Substitutions in a nanobody against a DUF2171 protein

The target is a DUF2171 domain-containing protein, or possibly one domain of it, from Sphingomonadaceae: MSIATINLGDRVRDKITGVEGIVIGITDWLTACRHIGVKREGVDKDGKPWEMMWFDEPNVTVIQPGVYAPAQPDPATGLKAGGPIPNGR

The starting binder is a nanobody (VHH): QVQLVESGGGLVQAGGTLKLSCAASGSISSFFWMAWYRQAPGKQRELVASITITDSTYYADSVKGRFTISKDNAENTLYLRMNSLKPEDTAVYYCKALGLRGYREIDYWGQGTQVTVSS

This is the structural model for those sequences.
Amino acid sequence: MSIATINLGDRVRDKITGVEGIVIGITDWLTACRHIGVKREGVDKDGKPWEMMWFDEPNVTVIQPGVYAPAQPDPATGLKAGGPIPNGR
Amino acid sequence: QVQLVESGGGLVQAGGTLKLSCAASGSISSFFWMAWYRQAPGKQRELVASITITDSTYYADSVKGRFTISKDNAENTLYLRMNSLKPEDTAVYYCKALGLRGYREIDYWGQGTQVTVSS
Repeated sequence: MSIATINLGDRVRDKITGVEGIVIGITDWLTACRHIGVKREGVDKDGKPWEMMWFDEPNVTVIQPGVYAPAQPDPATGLKAGGPIPNGR
Repeated sequence: QVQLVESGGGLVQAGGTLKLSCAASGSISSFFWMAWYRQAPGKQRELVASITITDSTYYADSVKGRFTISKDNAENTLYLRMNSLKPEDTAVYYCKALGLRGYREIDYWGQGTQVTVSS
């Protein structure tokens, strides 16, 4: 059985937790499976965005490919939106 | 890197209307979430309204039915239309956006715009 390729911007579901969202990150590890960073769509009951969650690639299924396009360089600065992030809110 | 700059604040009589703008120096189409917050003197900053990349909206109960959040991806601008303004709406209004960079989340804040509603 082949594993469908998971790409940034896909809508996916983690079959262990049932969480659905958009793939915003994919991390390769030397000695572990790939991790899939998922941002749930919508907001919680207080209007706040859901926190990003990370799942093991084998447990993640693509629901709909290409829902959200990957970030593109800003024409004015040549930088992608969202660059390296200091930890803060 | 994105800068957010609010405008459209000012003095208005109760019952009046204002439209706030938050201009981004970069594309807003990559933000999963943008919001307006406000802070009245002596109070904590509170969420007023938010909008997601898929246009889902949220409003605090105190503004529901009077305020409308929207965004224009082509103009890279977030808006807040405030109708039926009350003295209680007097505050500094801040724009916020949540940036997503790989596995990290980053908050961008504007410097704020003053809204004053006279009775």

Numbering runs sequentially along each chain, without an antibody scheme. The starting binder meets the target's strand residues Ile24 and Lys39, its loop from Gly42 to Pro49, and its loop residues Met52, Tyr68, Gly83 and Ile85. All structures and binding effects here are inferred by computation, and none is observed. Each trial modifies the best design so far, the incumbent, and is compared with it.

In trial 1, the W33Y + R101G variant is predicted to bind about as well as the incumbent. In a shifted pose, CDR1's Tyr33 preserves the tryptophan's hydrogen bond to the target's Gly47 backbone and its contact with Pro49, adding Val43 and Lys48. In CDR3, Gly101 gives up the arginine's hold on the target's Gly83 and Ile85. The starting design stays.

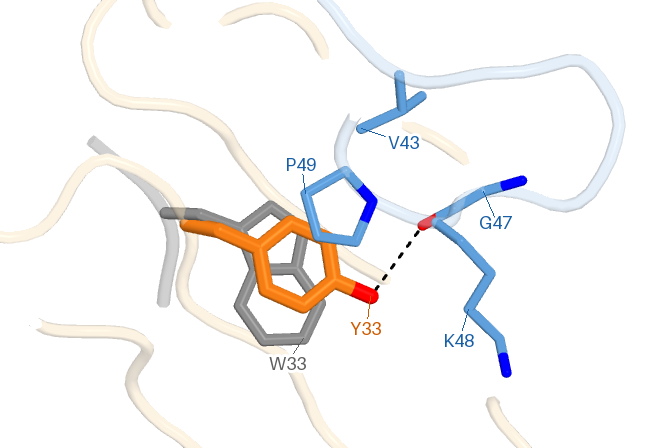
W33Y beside target Val43, Gly47, Lys48 and Pro49, with the old side chain gray, the new one orange and target residues blue. The close-ups each come from a single predicted structure, whose polar contacts are dashed; the text counts only contacts that most of the models share.

Trial 2, R101G + Y103K, is predicted to be affinity-neutral. The arginine's contacts go again and the pose moves. CDR3's Lys103 lies against the target's Thr27 and Trp54, whereas the tyrosine only grazed Met52 and Trp54. Arg101 may be dispensable, or its partner substitutions may compensate. Neither change is kept.

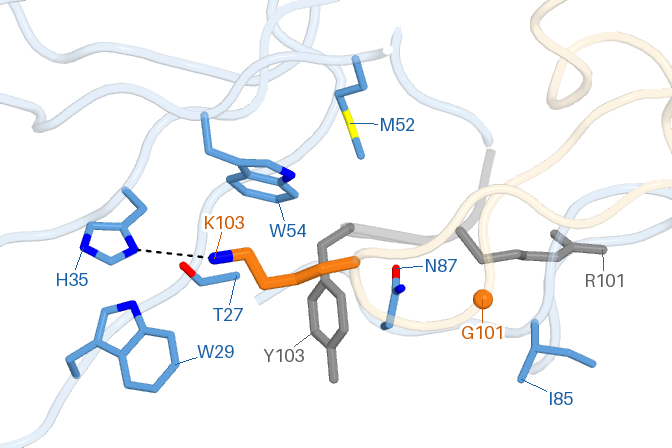
R101G + Y103K with target Thr27, Trp29, Met52, Trp54 and Ile85.

Introducing T54Y + R104F in trial 3 is expected to leave binding intact. CDR2's Thr54 only brushes the target's Glu41, while the larger tyrosine reaches Ile22 and Tyr68 in a shifted pose. CDR3 position 104 makes no lasting contact either way. The extra contact brings no clear benefit, and the incumbent stands.

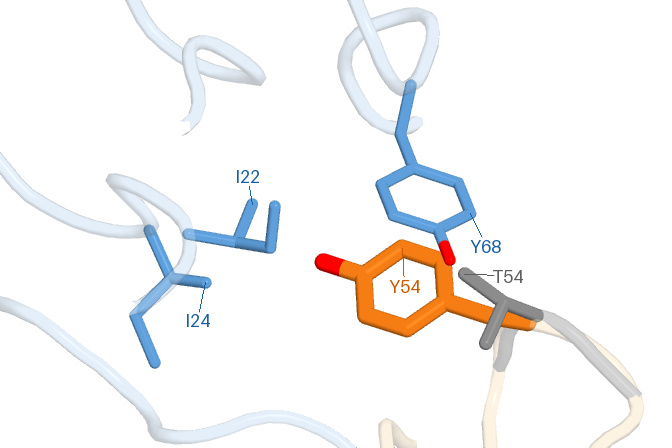
T54Y near target Ile22, Ile24 and Tyr68, with the old binder overlaid on the new pose.

In trial 4, the S30I + Y58W variant is predicted to bind more avidly than the incumbent. CDR2's Tyr58 rests on the target's Asp46 and Gly47. As the pose adjusts, tryptophan keeps both, reaches Val43 and hydrogen-bonds to the Lys45 backbone. A broad ring with an NH donor plausibly suits this loop. CDR1 position 30 has no stable contact before or after, though an indirect effect remains possible. Both substitutions carry forward.

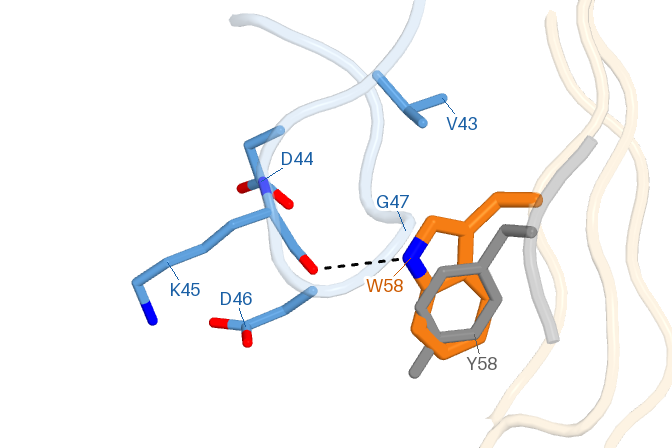
Y58W beside the target loop from Val43 to Gly47.

Trial 5, T52D + I53Y, is predicted to be affinity-enhancing. In CDR2, Asp52 adds a hydrogen bond to the backbone of the target's Gly42, which threonine simply lay against. Tyr53 retains the isoleucine's contact with target Tyr68, adds Ile22 and Glu41, and hydrogen-bonds to the Ile22 and Lys39 backbones. The pose shifts, and both positions now pair with target backbone, so either could explain the gain. This becomes the incumbent.

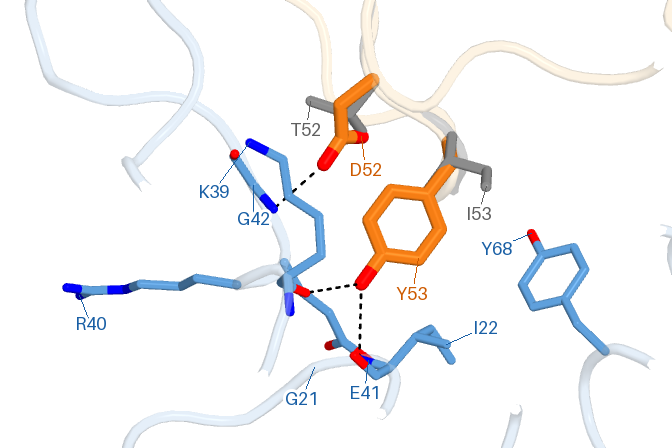
T52D + I53Y near target Ile22, Lys39, Glu41, Gly42 and Tyr68, with the old binder overlaid on the new pose.

Introducing F32I + Y53W in trial 6 is expected to leave binding about the same. CDR1's Ile32 keeps the phenylalanine's contact with the target's Lys39 but loses Pro84. Trp53 forfeits the tyrosine's backbone hydrogen bonds while covering the target's Ile22, Ile24, Tyr68 and Pro84. Nonpolar contact may offset the lost bonds. The pair is set aside.

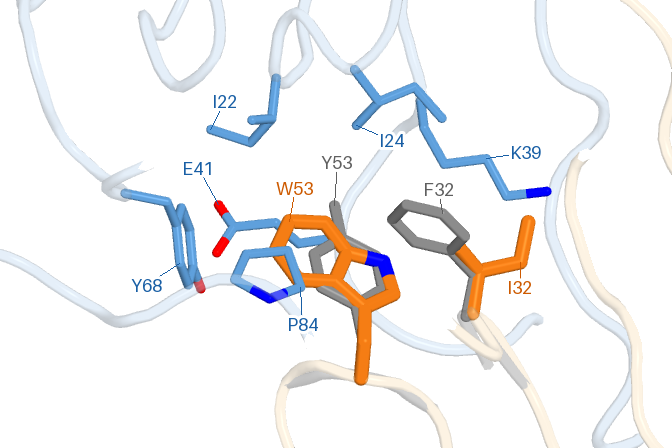
F32I + Y53W near target Ile22, Ile24, Lys39, Tyr68 and Pro84, with the old binder overlaid on the new pose.

In trial 7, the S29G variant is predicted to bind about as well as the incumbent. CDR1's Ser29 hydrogen-bonds to the target's Pro84 backbone, whereas glycine only skims that loop. The bond seems to contribute little, and serine remains.

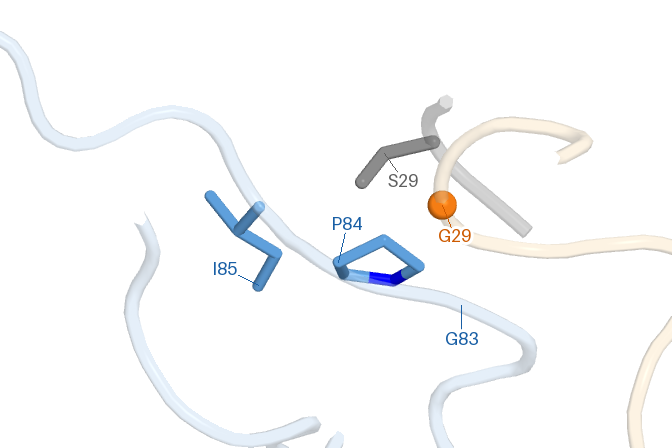
S29G beside target Gly83, Pro84 and Ile85.

Trial 8, S56T + G99A, is predicted to be affinity-enhancing. CDR2's Ser56 hardly reaches the target's Gly42 and Val43, while threonine, one methyl group larger, settles against Gly42. CDR3 position 99 has no lasting contact either way, although alanine could stiffen the loop. The binder's Tyr53 also gains a hydrogen bond to target Glu41. The separate effects of the two substitutions are unknown, and both are kept.

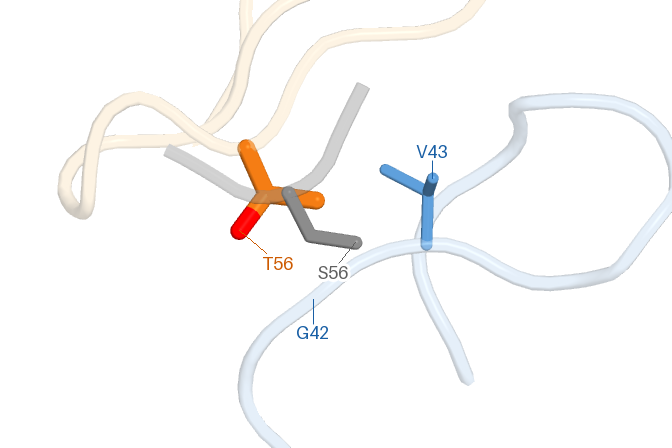
S56T beside target Gly42 and Val43.

Introducing D52Y in trial 9 is expected to lower binding sharply. The variant yields no reliable model of the complex. Both threonine and aspartate fit here against the target's Gly42, so the ring is probably too bulky, and it also removes the aspartate's hydrogen bond. Asp52 stays.

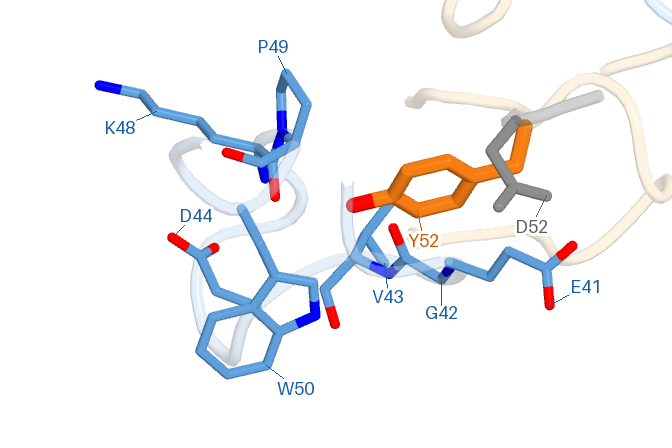
D52Y near target Glu41 to Asp44 and Lys48 to Trp50, with the variant overlaid on the earlier pose.

In trial 10, the F32Y + W58L variant is predicted to bind far less avidly than the incumbent. No dependable pose emerges. Tyr32 adds a hydroxyl to a ring that lay against the target's Lys39 and Tyr68. Leu58 lacks the flat surface and donor that tryptophan offered target residues Lys45 to Gly47. Either could be responsible, and both are dropped.

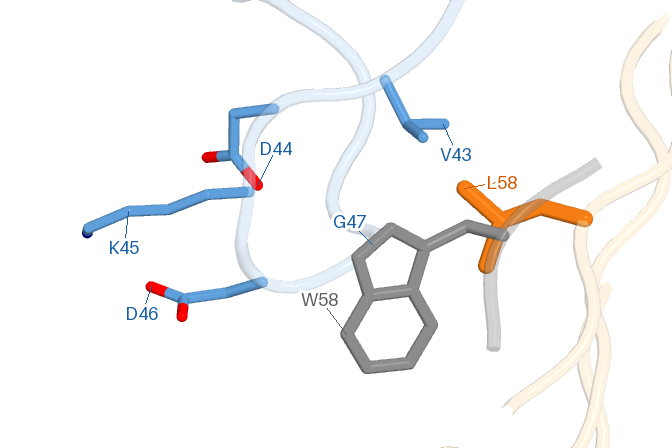
W58L beside the target loop from Val43 to Gly47.

Trial 11, G102P, is predicted to be affinity-enhancing. CDR3's Gly102 only grazes the target's Ile24, whereas proline nestles against Leu8, Ala71 and Gly82. Its ring supplies nonpolar surface and restricts the backbone, and either property could help. The pose shifts, bringing the binder's Phe32 and Leu100 onto target Ile22. Pro102 joins the incumbent.

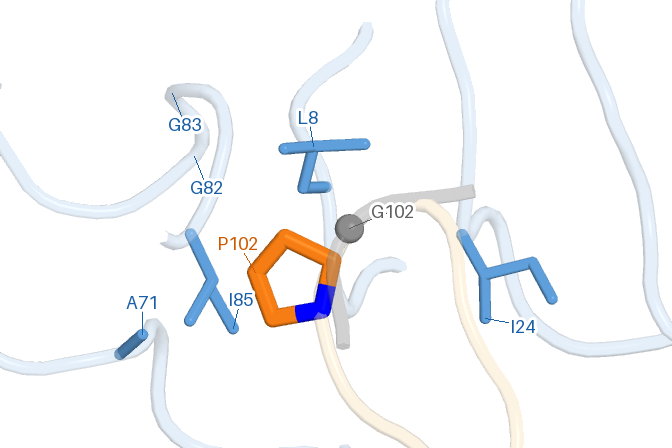
G102P among target Leu8, Ile24, Ala71, Gly82, Gly83 and Ile85.

Introducing S50T + L98Q in trial 12 is expected to lower binding greatly. CDR2's Thr50 loses the serine's hydrogen bond to the target's Gly47 backbone, and in the shifted pose the binder's Trp33 loses its bond there too. CDR3's Gln98 trades the leucine's contact with target Pro49 for a hydrogen bond to Lys39. Together the changes appear to loosen the grip on this loop, and neither is kept.

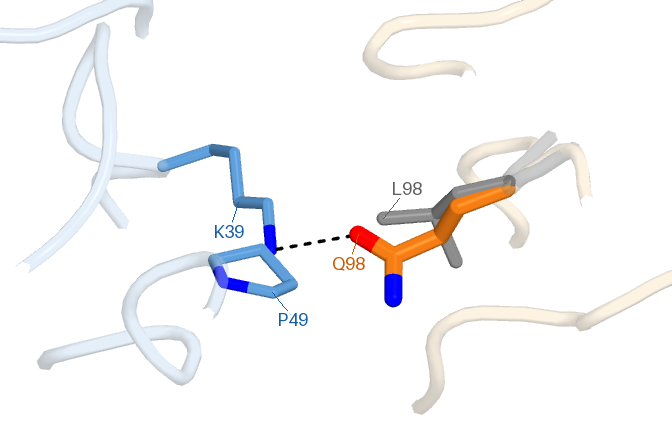
L98Q near target Lys39 and Pro49, with the old binder overlaid on the new pose.

In trial 13, the F32I + W58Q variant is predicted to bind far less avidly than the incumbent. It has no trustworthy pose. Phe32 had been contacting the target's Ile22, Lys39 and Tyr68, and Trp58 the stretch from Lys45 to Gly47. Because F32I was tolerated in trial 6, suspicion falls on losing the ring at 58, though that earlier background was different. The incumbent holds.

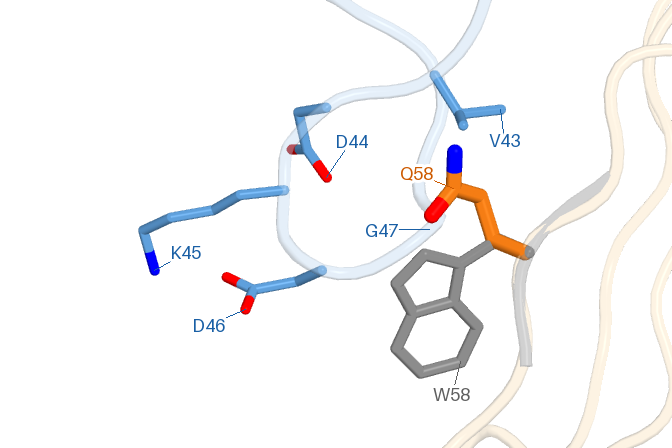
W58Q near target Val43 to Gly47, with the variant overlaid on the earlier pose.

Trial 14, T56F, is predicted to be affinity-reducing. Phenylalanine contacts the target's Val43 in place of the threonine's Gly42. A compact side chain may fit this loop better, although the contacts alone do not explain the loss. Thr56 is retained.

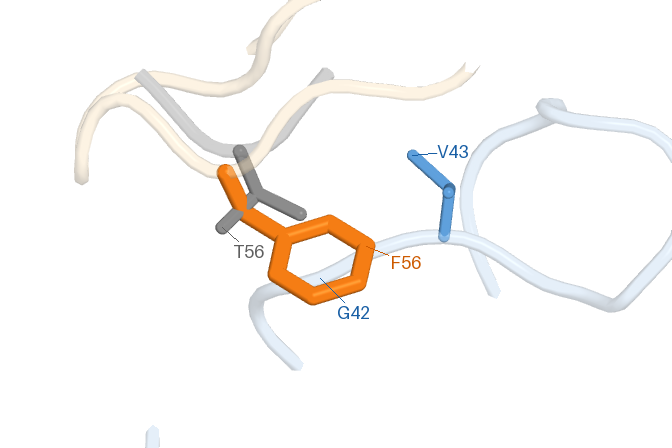
T56F beside target Gly42 and Val43.

Introducing L100F in trial 15 is expected to lower binding. CDR3's Leu100 sits among the target's Ile22, Ile24, Lys39 and Tyr68. Phenylalanine keeps only Ile24 and picks up Met52 in a different pose, suggesting that the rigid ring fits poorly where the branched chain fit well. Leucine stays.

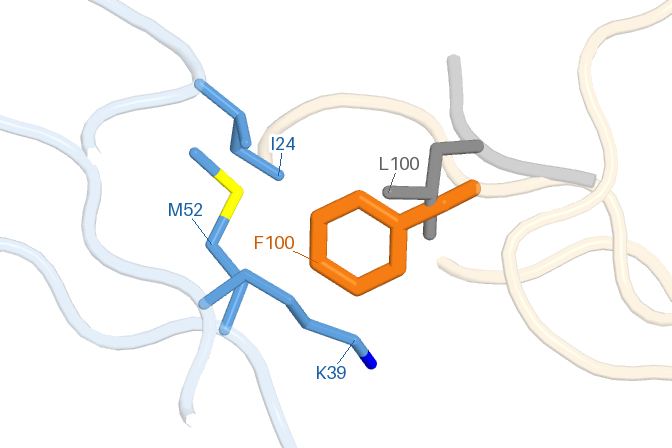
L100F near target Ile24, Lys39 and Met52, with the old binder overlaid on the new pose.

In trial 16, the T56F + L98T variant is predicted to bind far less avidly than the incumbent. The binder sits differently, with Phe56 against the target's Gly42 and Val43, and the shorter Thr98 losing the leucine's contact with Pro49. The drop exceeds that of T56F alone, which suggests Leu98 matters. The pair is discarded.

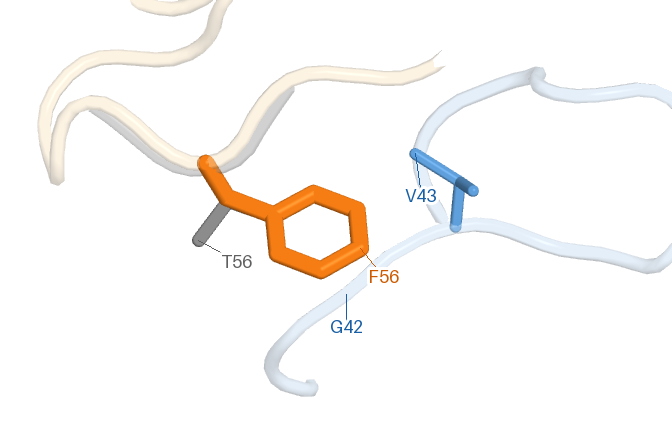
T56F beside target Gly42 and Val43, with the old binder overlaid on the new pose.

The best design is the one from trial 11, carrying S30I + T52D + I53Y + S56T + Y58W + G99A + G102P. It is predicted to bind far better than the start, with moderate confidence in the modelled interface: QVQLVESGGGLVQAGGTLKLSCAASGSISIFFWMAWYRQAPGKQRELVASIDYTDTTWYADSVKGRFTISKDNAENTLYLRMNSLKPEDTAVYYCKALALRPYREIDYWGQGTQVTVSS

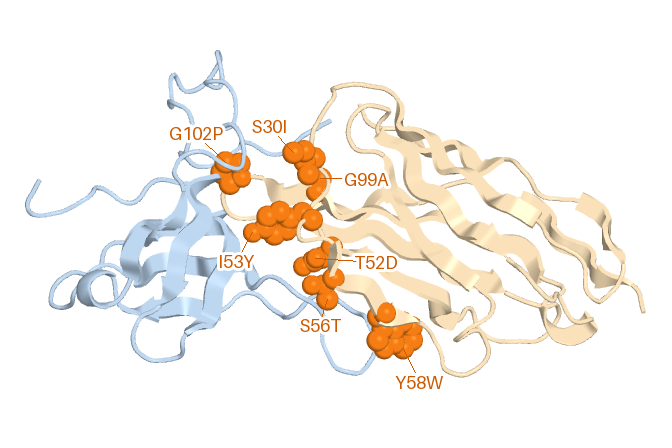
The final complex, with the target pale blue, the binder pale orange and side chains that differ from the start as orange spheres.

The predictions favor a binder that grips the target's Gly42 to Pro49 loop, largely through its backbone. The binder's Trp33 and Ser50 hydrogen-bond to Gly47, a large aromatic at 58 covers Asp46 and Gly47, and Leu98 meets Pro49. Near target Gly42, compact polar residues such as Asp52 and Thr56 are preferred, while an aromatic at 53 reaches target Ile22.

On the neighboring surface, the models favor Leu100 against the target's Ile22 and Ile24, and Pro102 against Leu8, Ala71 and Gly82. The binder's Phe32 lies against target Lys39, and its Glu105 forms a salt bridge there, though that bridge is never tested. The predictions argue against bulky rings at binder positions 52, 56 and 100 and, on the less direct evidence of paired substitutions, against nonaromatic residues at 58 and polar ones at 98.